Mutating a nanobody against a Sphingomonas OstA family protein

The target is an OstA family protein from an unclassified Sphingomonas: MKSTLILPTLIIFAASAVNAQSTNTVTVDRPNYSGTRTTVIDPATGTASRDGTLTRKADGAVATREYDRTRTENGVTIQGNSANFAGETRNLDYNRTRTDTGSTATGTFTRRNGEAVTYTGSTTRGDGSFTAQQNVTGANGQSLYARTANSARTDAGITRSVNTTRAPGFPRRAGAGRQRRR

The starting nanobody, numbered sequentially rather than by an antibody scheme: QVQLQESGGGLVQAGSSLRLACAATGSIISFDVMGWYRQAPGKQRGMVAIIEGDGVIFYADSVKGRFTISRDNAKNTVYLQMNSLKPEDTATYYCHAFRRPRNRGKFGVEHYWGQGTQVTVSS

The two are predicted to dock like this:
């Protein structure tokens, strides 16, 4: 199992027909709750969505989740919203854009404690070199996570370095949407 | 402002049928989940039947084969046809409707409940 908590890489949509929209609905019916999850893939518009509801049978509380991904001219946008059974909402916005030398990405998401945080990321390719940066900052501008990776080709081979810093309590990699393991 | 009104309850003998209706007034909107819940004296409220906006239906095991939920989206109305009623179906029946946020979390979740209608089934 691998996934970075910072990047919305967990949604992998199965491609069935290149030009045809597909819709797939999965149902759940357990003693304490029931609901559905619907995935729509539309290759013609470059969009994919997943929407779900889960109803708690004892009292009618409803948890929801929606996730939308759209290919743009130069990248991708992702938007997500969820509400738990208590009605507390969480949000995710993410945009990645190609640049002349790599890419940039920005986003916001809600931590479990309710704090809205900002993500930034970039990649830059040079002659024989590559740099990647990722940062997560809190509501007050404090650093919660930072990663810098560099590689360069030299006469002696390829050099690589990675530096990662993480604020106390910021998760390393939590298994949020999984099938998993070890 | 959305309000839910239940109708169709009453006192009937075991083996009889009743049809409950719940109309949503105040605006014509799509609900993502509608359903019926019931609560007998001294018991917890529990799900009877749920219908989602795409037509997927769930029933409590105790009512499967006897009760049928349906909805009329044009009238924003959900129905519960209750056949072969038993004394243990005696309860106050509540209509529920839920609408999820339509934009990126700018609108809260919306739950609507009716005031309830009494169904009493005598042996």
């Amino acid at each position: 199992m691998k996934s970075t908590l910072i990047l919305p890489t967990l949604i992998i949509f199965a491609a069935s027909a290149v030009n045809a929209q597909s819709t797939n609905t999965v149902t759940v019916d357990r003693p304490n709750y029931s609901g559905t999850r619907t995935t729509v893939i539309d290759p013609a518009t470059g969009t994919a969505s997943r929407d779900g509801t889960l109803t708690r049978k004892a009292d009618g509380a409803v948890a929801t989740r929606e996730y939308d991904r759209t290919r743009t001219e130069n990248g991708v946008t992702i938007q997500g919203n969820s509400a738990n059974f208590a009605g507390e909402t969480r949000n995710l916005d993410y945009n990645r854009t190609r640049t002349d030398t790599g890419s940039t990405a920005t986003g916001t998401f809600t931590r479990r404690n309710g704090e809205a945080v900002t993500y930034t990321g970039s990649t830059t390719r040079g002659d024989g070199s590559f740099t990647a940066q990722q940062n997560v900052t809190g509501a007050n501008g404090q650093s919660l996570y930072a990663r810098t990776a560099n590689s360069a080709r030299t006469d002696a081979g390829i050099t690589r370095s990675v530096n990662t810093t993480r604020a106390p309590g910021f998760p390393r990699r939590a298994g949020a949407g999984r099938q998993r393991r070890r | 402002q959305v309000q839910l009104q239940e109708s169709g309850g009453g006192l009937v003998q075991a083996g009889s049928s009743l049809r409950l209706a719940c109309a949503a007034t105040g605006s014509i909107i799509s609900f993502d989940v509608m359903g019926w819940y019931r609560q007998a004296p001294g018991k917890q409220r529990g799900m009877v039947a749920i219908i989602e906006g795409d037509g997927v239906i769930f029933y409590a095991d105790s009512v499967k084969g006897r009760f049928t939920i349906s909805r009329d989206n044009a009238k924003n109305t959900v129905y519960l046809q209750m056949n072969s009623l038993k004394p243990e179906d005696t309860a106050t029946y509540y209509c529920h409707a839920f609408r999820r946020p339509r934009n990126r979390g700018k609108f809260g979740v919306e739950h609507y409940w009716g005031q309830g209608t009494q169904v009493t089934v005598s042996s």

All structures and binding effects here are computed predictions, not laboratory measurements.

1. The nanobody's Val56, in CDR2, rests against target Thr36. True or false: V56G is expected to favor binding over the starting design. False; it is predicted to weaken binding sharply. No reliable bound pose emerges. Glycine removes the side chain and loosens the backbone, and either change could unsettle this loop.

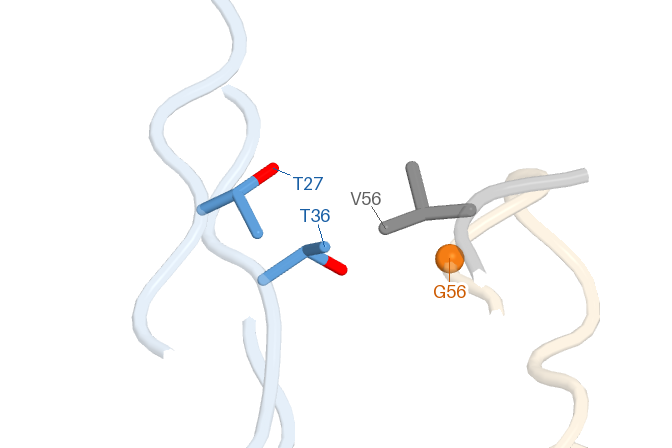
V56G near target Thr27 and Thr36, with the old side chain gray, the new one orange and target residues blue. These views use one predicted model apiece and draw its polar contacts as dashes; the text counts only contacts that most of the models share.

2. Phe58, also in CDR2, lies across target Asp29, Ser34 and Gly35. Would F58V help or hurt? Hurt, and badly, by prediction. The complex no longer takes a clear shape. Losing a flat ring over the exposed backbone at Gly35 may contribute, though size need not be the whole story.

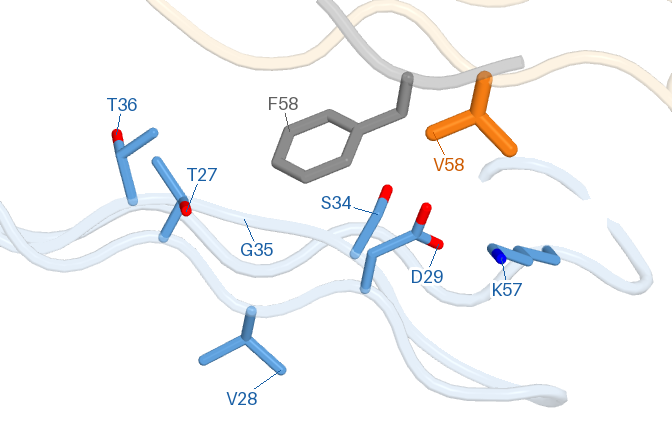
F58V with target Asp29, Ser34 and Gly35.

3. F58S/V109I replaces that ring and also CDR3's Val109, which grazes target Ala83 and Gly87. Is this candidate predicted to bind weaker or stronger than the current lead? Much weaker, the prediction says. Its placement is uncertain. The lost ring is a suspect, but the larger isoleucine could share the blame.

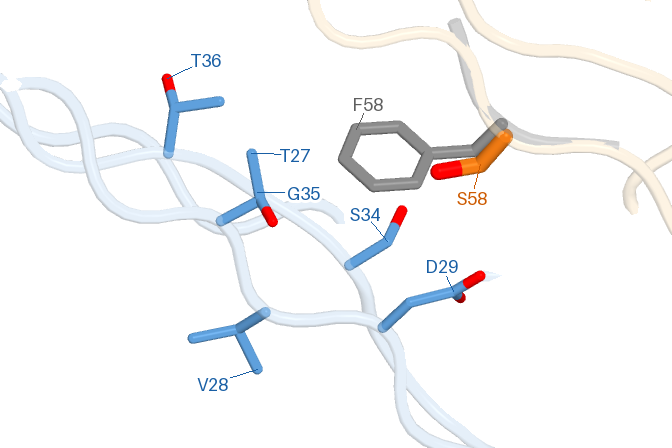
F58S laid onto the earlier design's pose, near target Asp29, Ser34 and Gly35.

4. CDR3's His96 hydrogen-bonds to the backbone of target Gly60. What's the verdict on H96F? Unfavorable, with far weaker predicted binding. No convincing pose remains. Phenylalanine keeps a ring but lacks histidine's nitrogens, suggesting that the hydrogen bond matters.

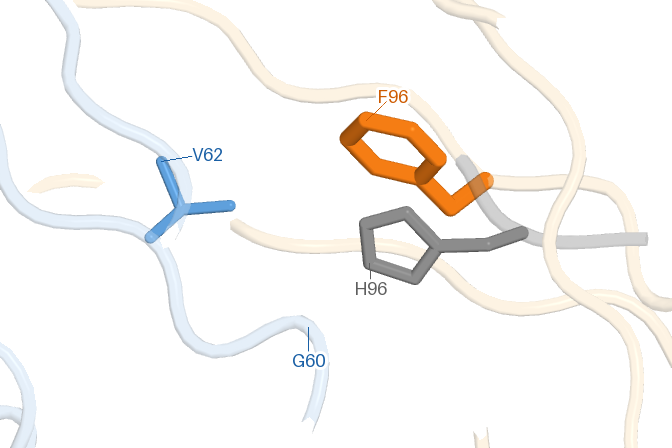
H96F beside target Gly60 and Val62.

5. CDR2's Glu52 hydrogen-bonds to target Thr36 and Thr53, while CDR3's Asn103 has no lasting contact. What is E52D/N103I expected to do to binding? Probably weaken it greatly. The candidate finds no dependable pose. Aspartate may hold its charge awkwardly near the threonines, or isoleucine may disturb CDR3; the effects cannot be separated.

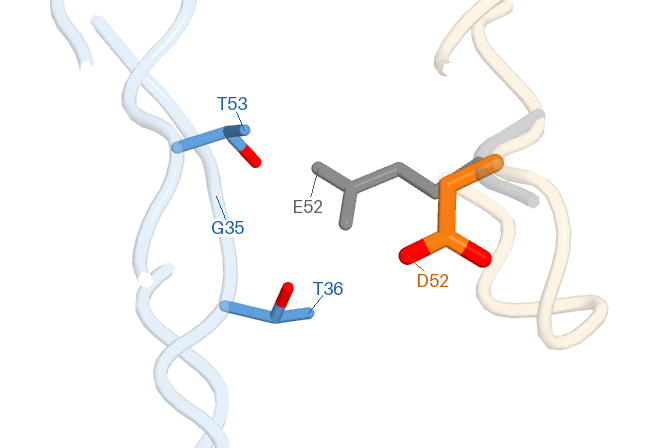
E52D overlaid on the earlier design's pose, with target Thr36 and Thr53.

6. Arg100, in CDR3, forms a salt bridge with target Asp51 and hydrogen-bonds to the backbone of target Gly52. True or false: R100S is expected to favor binding. False; predicted binding falls steeply. The pose becomes unreliable, plausibly because serine has neither arginine's charge nor its reach.

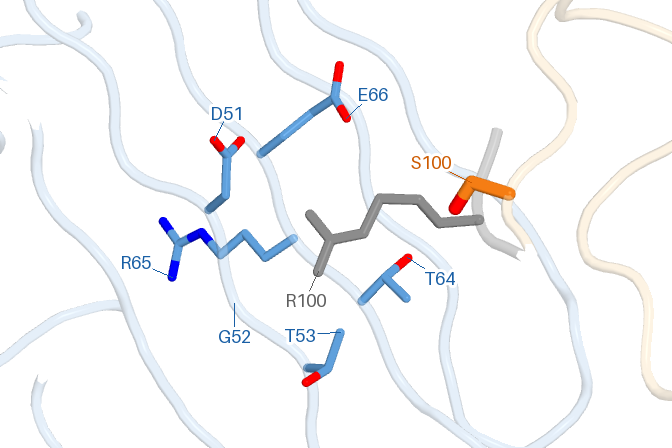
R100S placed on the earlier design's pose, near target Asp51 and Gly52.

7. E52Q/H111Y changes the glutamate bonded to target Thr36 and Thr53, plus a CDR3 histidine resting on target Ala61 and Val62. Would it help or hurt? Help, according to the prediction, and this candidate becomes the current lead. Gln52 keeps the Thr36 bond and leans on Thr53. Tyr111 stays against Ala61 and hydrogen-bonds to Val62's backbone. Elsewhere, the nanobody's Val33 meets target Val62, its Asp54 bonds to Thr36, and its Phe58 reaches Thr27. A neutral amide may suit the threonines, and the backbone bond may steady CDR3, but neither mutation can be credited alone.

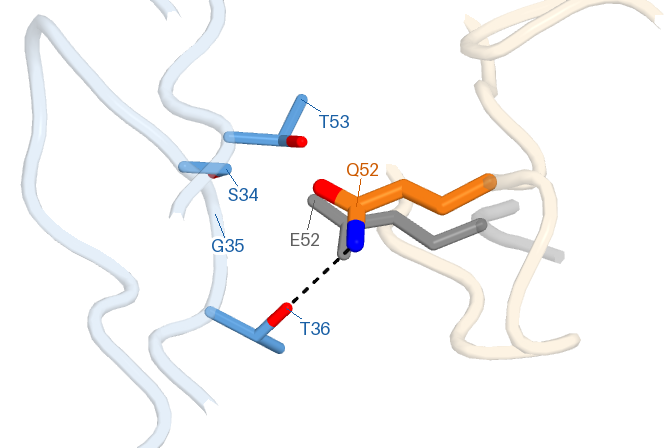
E52Q with target Thr36 and Thr53.

8. CDR3's Phe98 sits against target Val62 and Thr64. Would F98H be expected to bind weaker or stronger than the current lead? Far weaker, as modelled. No clear binding arrangement appears. A smaller, more polar ring probably covers the methyl groups of valine and threonine less well.

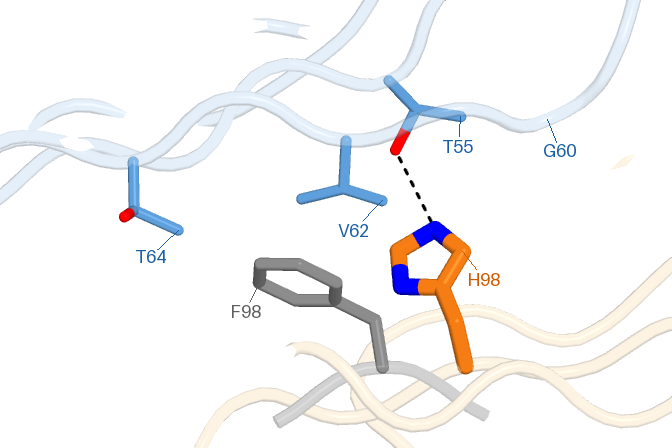
F98H near target Val62 and Thr64.

9. The nanobody's Phe58 now spans target Thr27, Asp29, Ser34 and Gly35, and its Val109 touches target Gly87. What's the verdict on F58Q/V109Y? Unfavorable, with a large predicted loss of binding. The pose is again in doubt. Flexible glutamine may replace the ring poorly, tyrosine may crowd Gly87, or both.

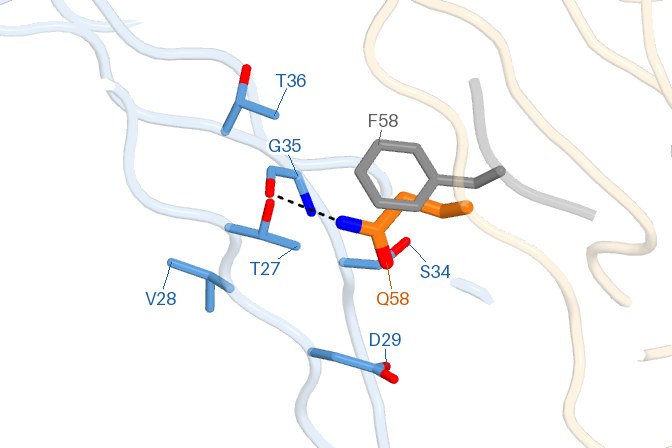
F58Q with target Thr27, Asp29, Ser34 and Gly35.

10. In CDR2, Gln52 and Asp54 both hydrogen-bond to target Thr36, and Gln52 also touches Thr53. What would you expect Q52N/D54L to do to predicted binding? Probably very little, so the current lead stays. Asn52 keeps the Thr36 bond, while Leu54 only brushes target Thr25, Thr36 and Thr38. The nanobody's Arg100 trades contacts with target Asn81 and Ala83 for a salt bridge to Asp51. A shorter amide seems adequate, and Asp54's bond looks dispensable in this pairing.

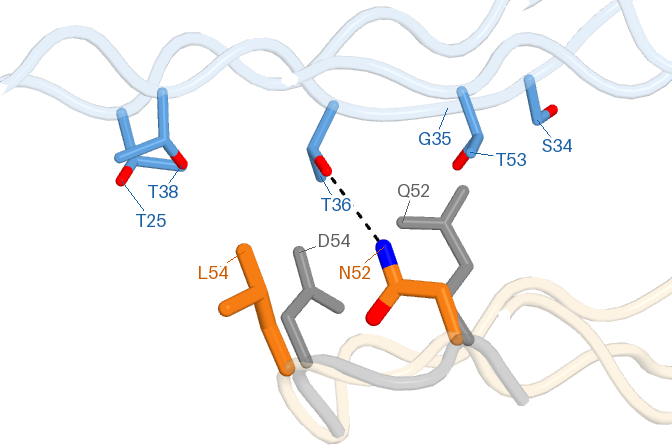
Q52N/D54L near target Thr25, Thr36, Thr38 and Thr53.

11. CDR3's Phe107 has no consistent contact with the target. True or false: F107L is expected to favor binding. False; predicted binding is essentially unchanged, and the mutation is left behind. Leu107 just skims target Asn81, Thr89 and Asn91, suggesting that this position bears little load.

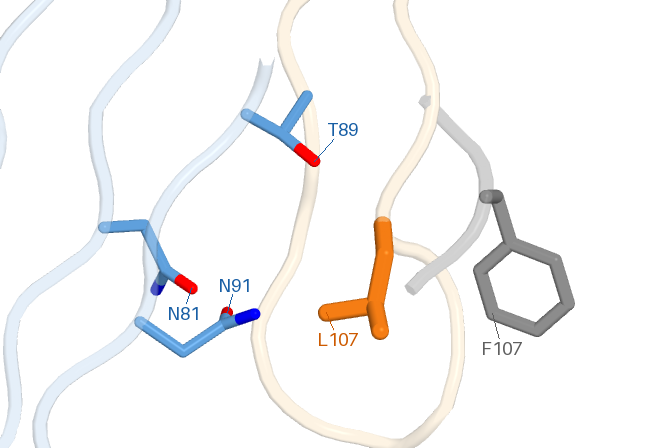
F107L with target Asn81, Thr89 and Asn91.

12. Would F58T, replacing the ring over target Thr27, Asp29, Ser34 and Gly35, help or hurt? Neither, really, in the prediction, so Phe58 stays. Thr58 touches only Ser34. The nanobody's Val56 picks up target Thr27, its Gln52 switches its bond from Thr36 to Thr53, and its Met47 loses a backbone bond to target Lys57. The ring is thus not indispensable here. These contacts do not explain why threonine is tolerated when similarly sized valine was not, although valine was tried in the starting design.

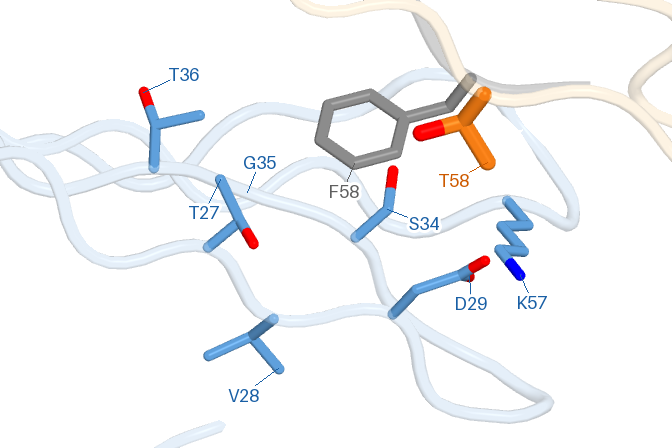
F58T near target Thr27, Asp29, Ser34 and Gly35.

13. In the current lead, Arg100 hydrogen-bonds to target Thr64, Asn81 and the Ser82 backbone, and rests on Ala83 and Thr89. CDR3's Gly105 grazes target Asn81. Is R100Y/G105R predicted to bind weaker or stronger? Much weaker, by the computed result. Tyr100 lies against Thr64 and Asn81 without those hydrogen bonds, and Arg105 scarcely reaches target Asp93. The lost polar network is a plausible cause, though replacing glycine could also strain the loop.

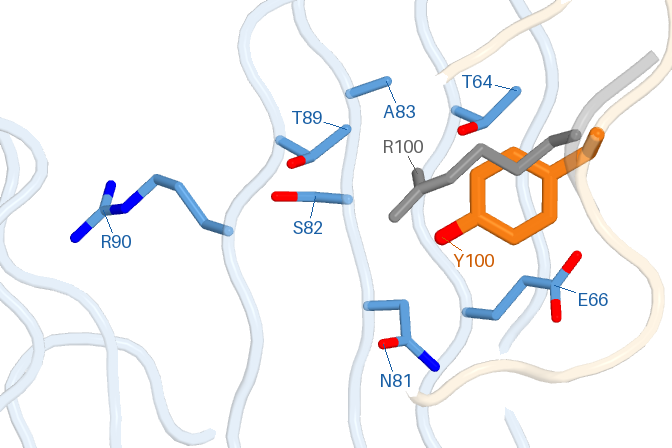
R100Y with target Thr64, Asn81, Ser82, Ala83 and Thr89.

14. CDR3's Arg104 hydrogen-bonds to target Gln79 and forms a salt bridge with target Asp93. What's the verdict on R104G? Favorable: predicted binding improves, making this the current lead. Gly104 only brushes target Asn81 and Asn91. However, the nanobody's Arg100 gives up its Asn81 bond and Ala83 contact, gaining salt bridges to target Asp51 and Glu66 and a bond to Thr53. Glycine may free the loop to seat Arg100 better, outweighing the contacts lost.

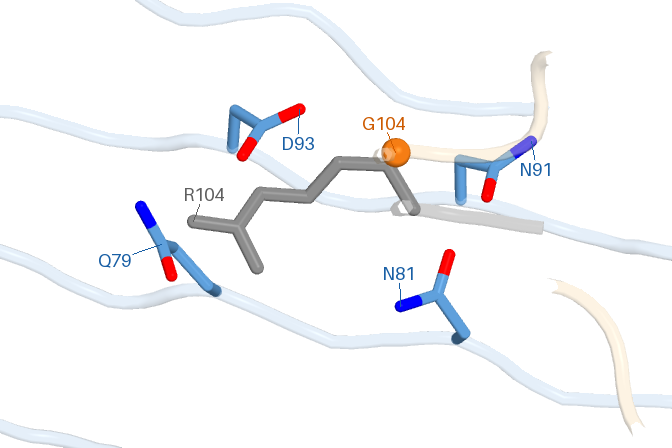
R104G near target Gln79, Asn81, Asn91 and Asp93.

15. F58K/H96T replaces the ring over target Thr27, Asp29, Ser34 and Gly35, and the histidine that touches and bonds to target Gly60. What is it expected to do to binding? Probably weaken it severely. No trustworthy pose results, despite the chance for lysine to pair with Asp29. Threonine may be too short to reach Gly60, but either mutation could be responsible.

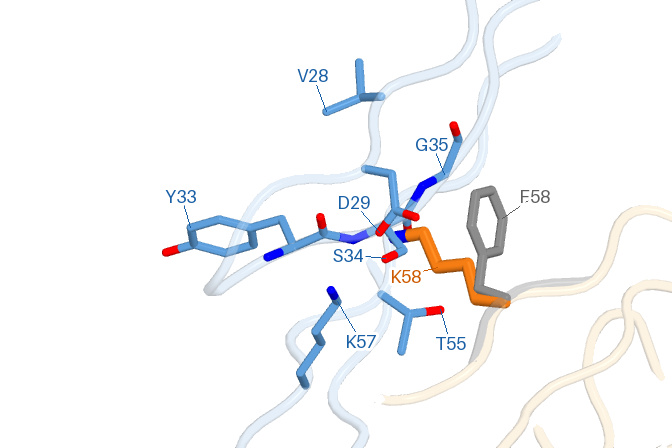
F58K laid onto the earlier design's pose, with target Asp29, Ser34 and Gly35.

16. CDR3's Gly108 makes glancing contact with target Thr89. True or false: G108R is expected to favor binding. False; the prediction is about level, and the current lead stands. Arg108 likewise only grazes Thr89. The nanobody's Arg102 gains a salt bridge to target Glu66, while its Val33 loses target Val62 and its Arg100 swaps a Thr53 bond for one to Thr64. The gains and losses may cancel.

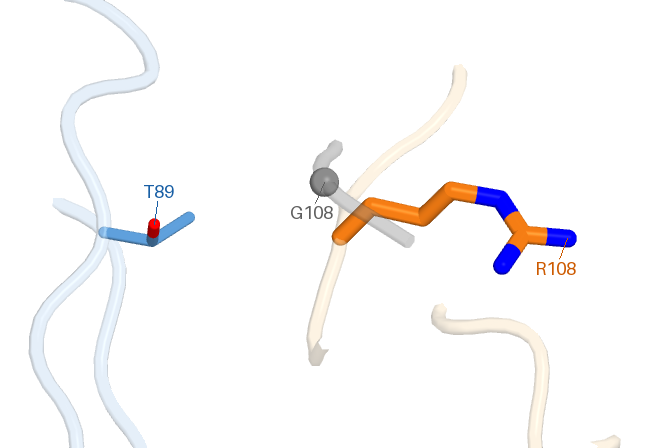
G108R beside target Thr89.

The best design carries E52Q/H111Y/R104G, and is predicted to bind far better than the start, with a confidently modelled interface: QVQLQESGGGLVQAGSSLRLACAATGSIISFDVMGWYRQAPGKQRGMVAIIQGDGVIFYADSVKGRFTISRDNAKNTVYLQMNSLKPEDTATYYCHAFRRPRNGGKFGVEYYWGQGTQVTVSS

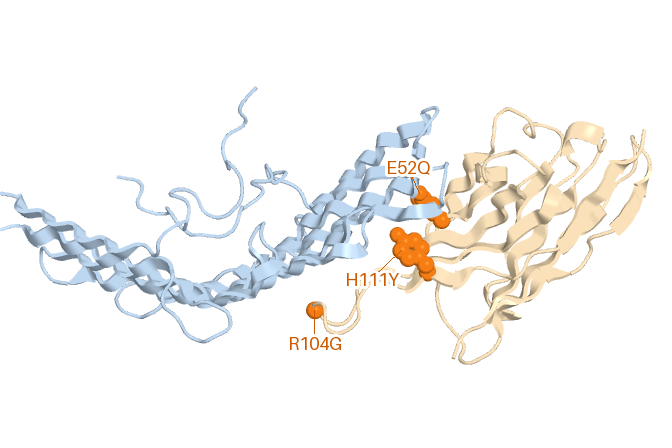
The final complex, with the target pale blue, the nanobody pale orange and side chains that differ from the start as orange spheres.

The predictions favor a binder that covers this target's strands with nonpolar side chains and well-placed polar ones. In CDR3, that means a long, positive Arg100 reaching target Asp51 and Glu66, a hydrophobic Phe98 on Val62 and Thr64, and a hydrogen-bonding His96 at Gly60. Flexible Gly104 is preferred to arginine. Tyr111, bonded to the target's Val62 backbone, is favored together with a neutral Gln52 at Thr36.

In CDR2, the predictions favor keeping Val56 against target Thr36 and Phe58 over Ser34 and Gly35, where threonine is the only replacement seen to hold level. The framework's Tyr37 and Met47 meet target Gly60 and Lys57 but were never varied, and nanobody positions 107 and 108 appear forgiving. The changes to avoid are stripping the side chain from position 56, losing the polar ring at 96, making 98 more polar and shortening Arg100. Nor is every salt bridge worth keeping, since giving one up at position 104 improves predicted binding.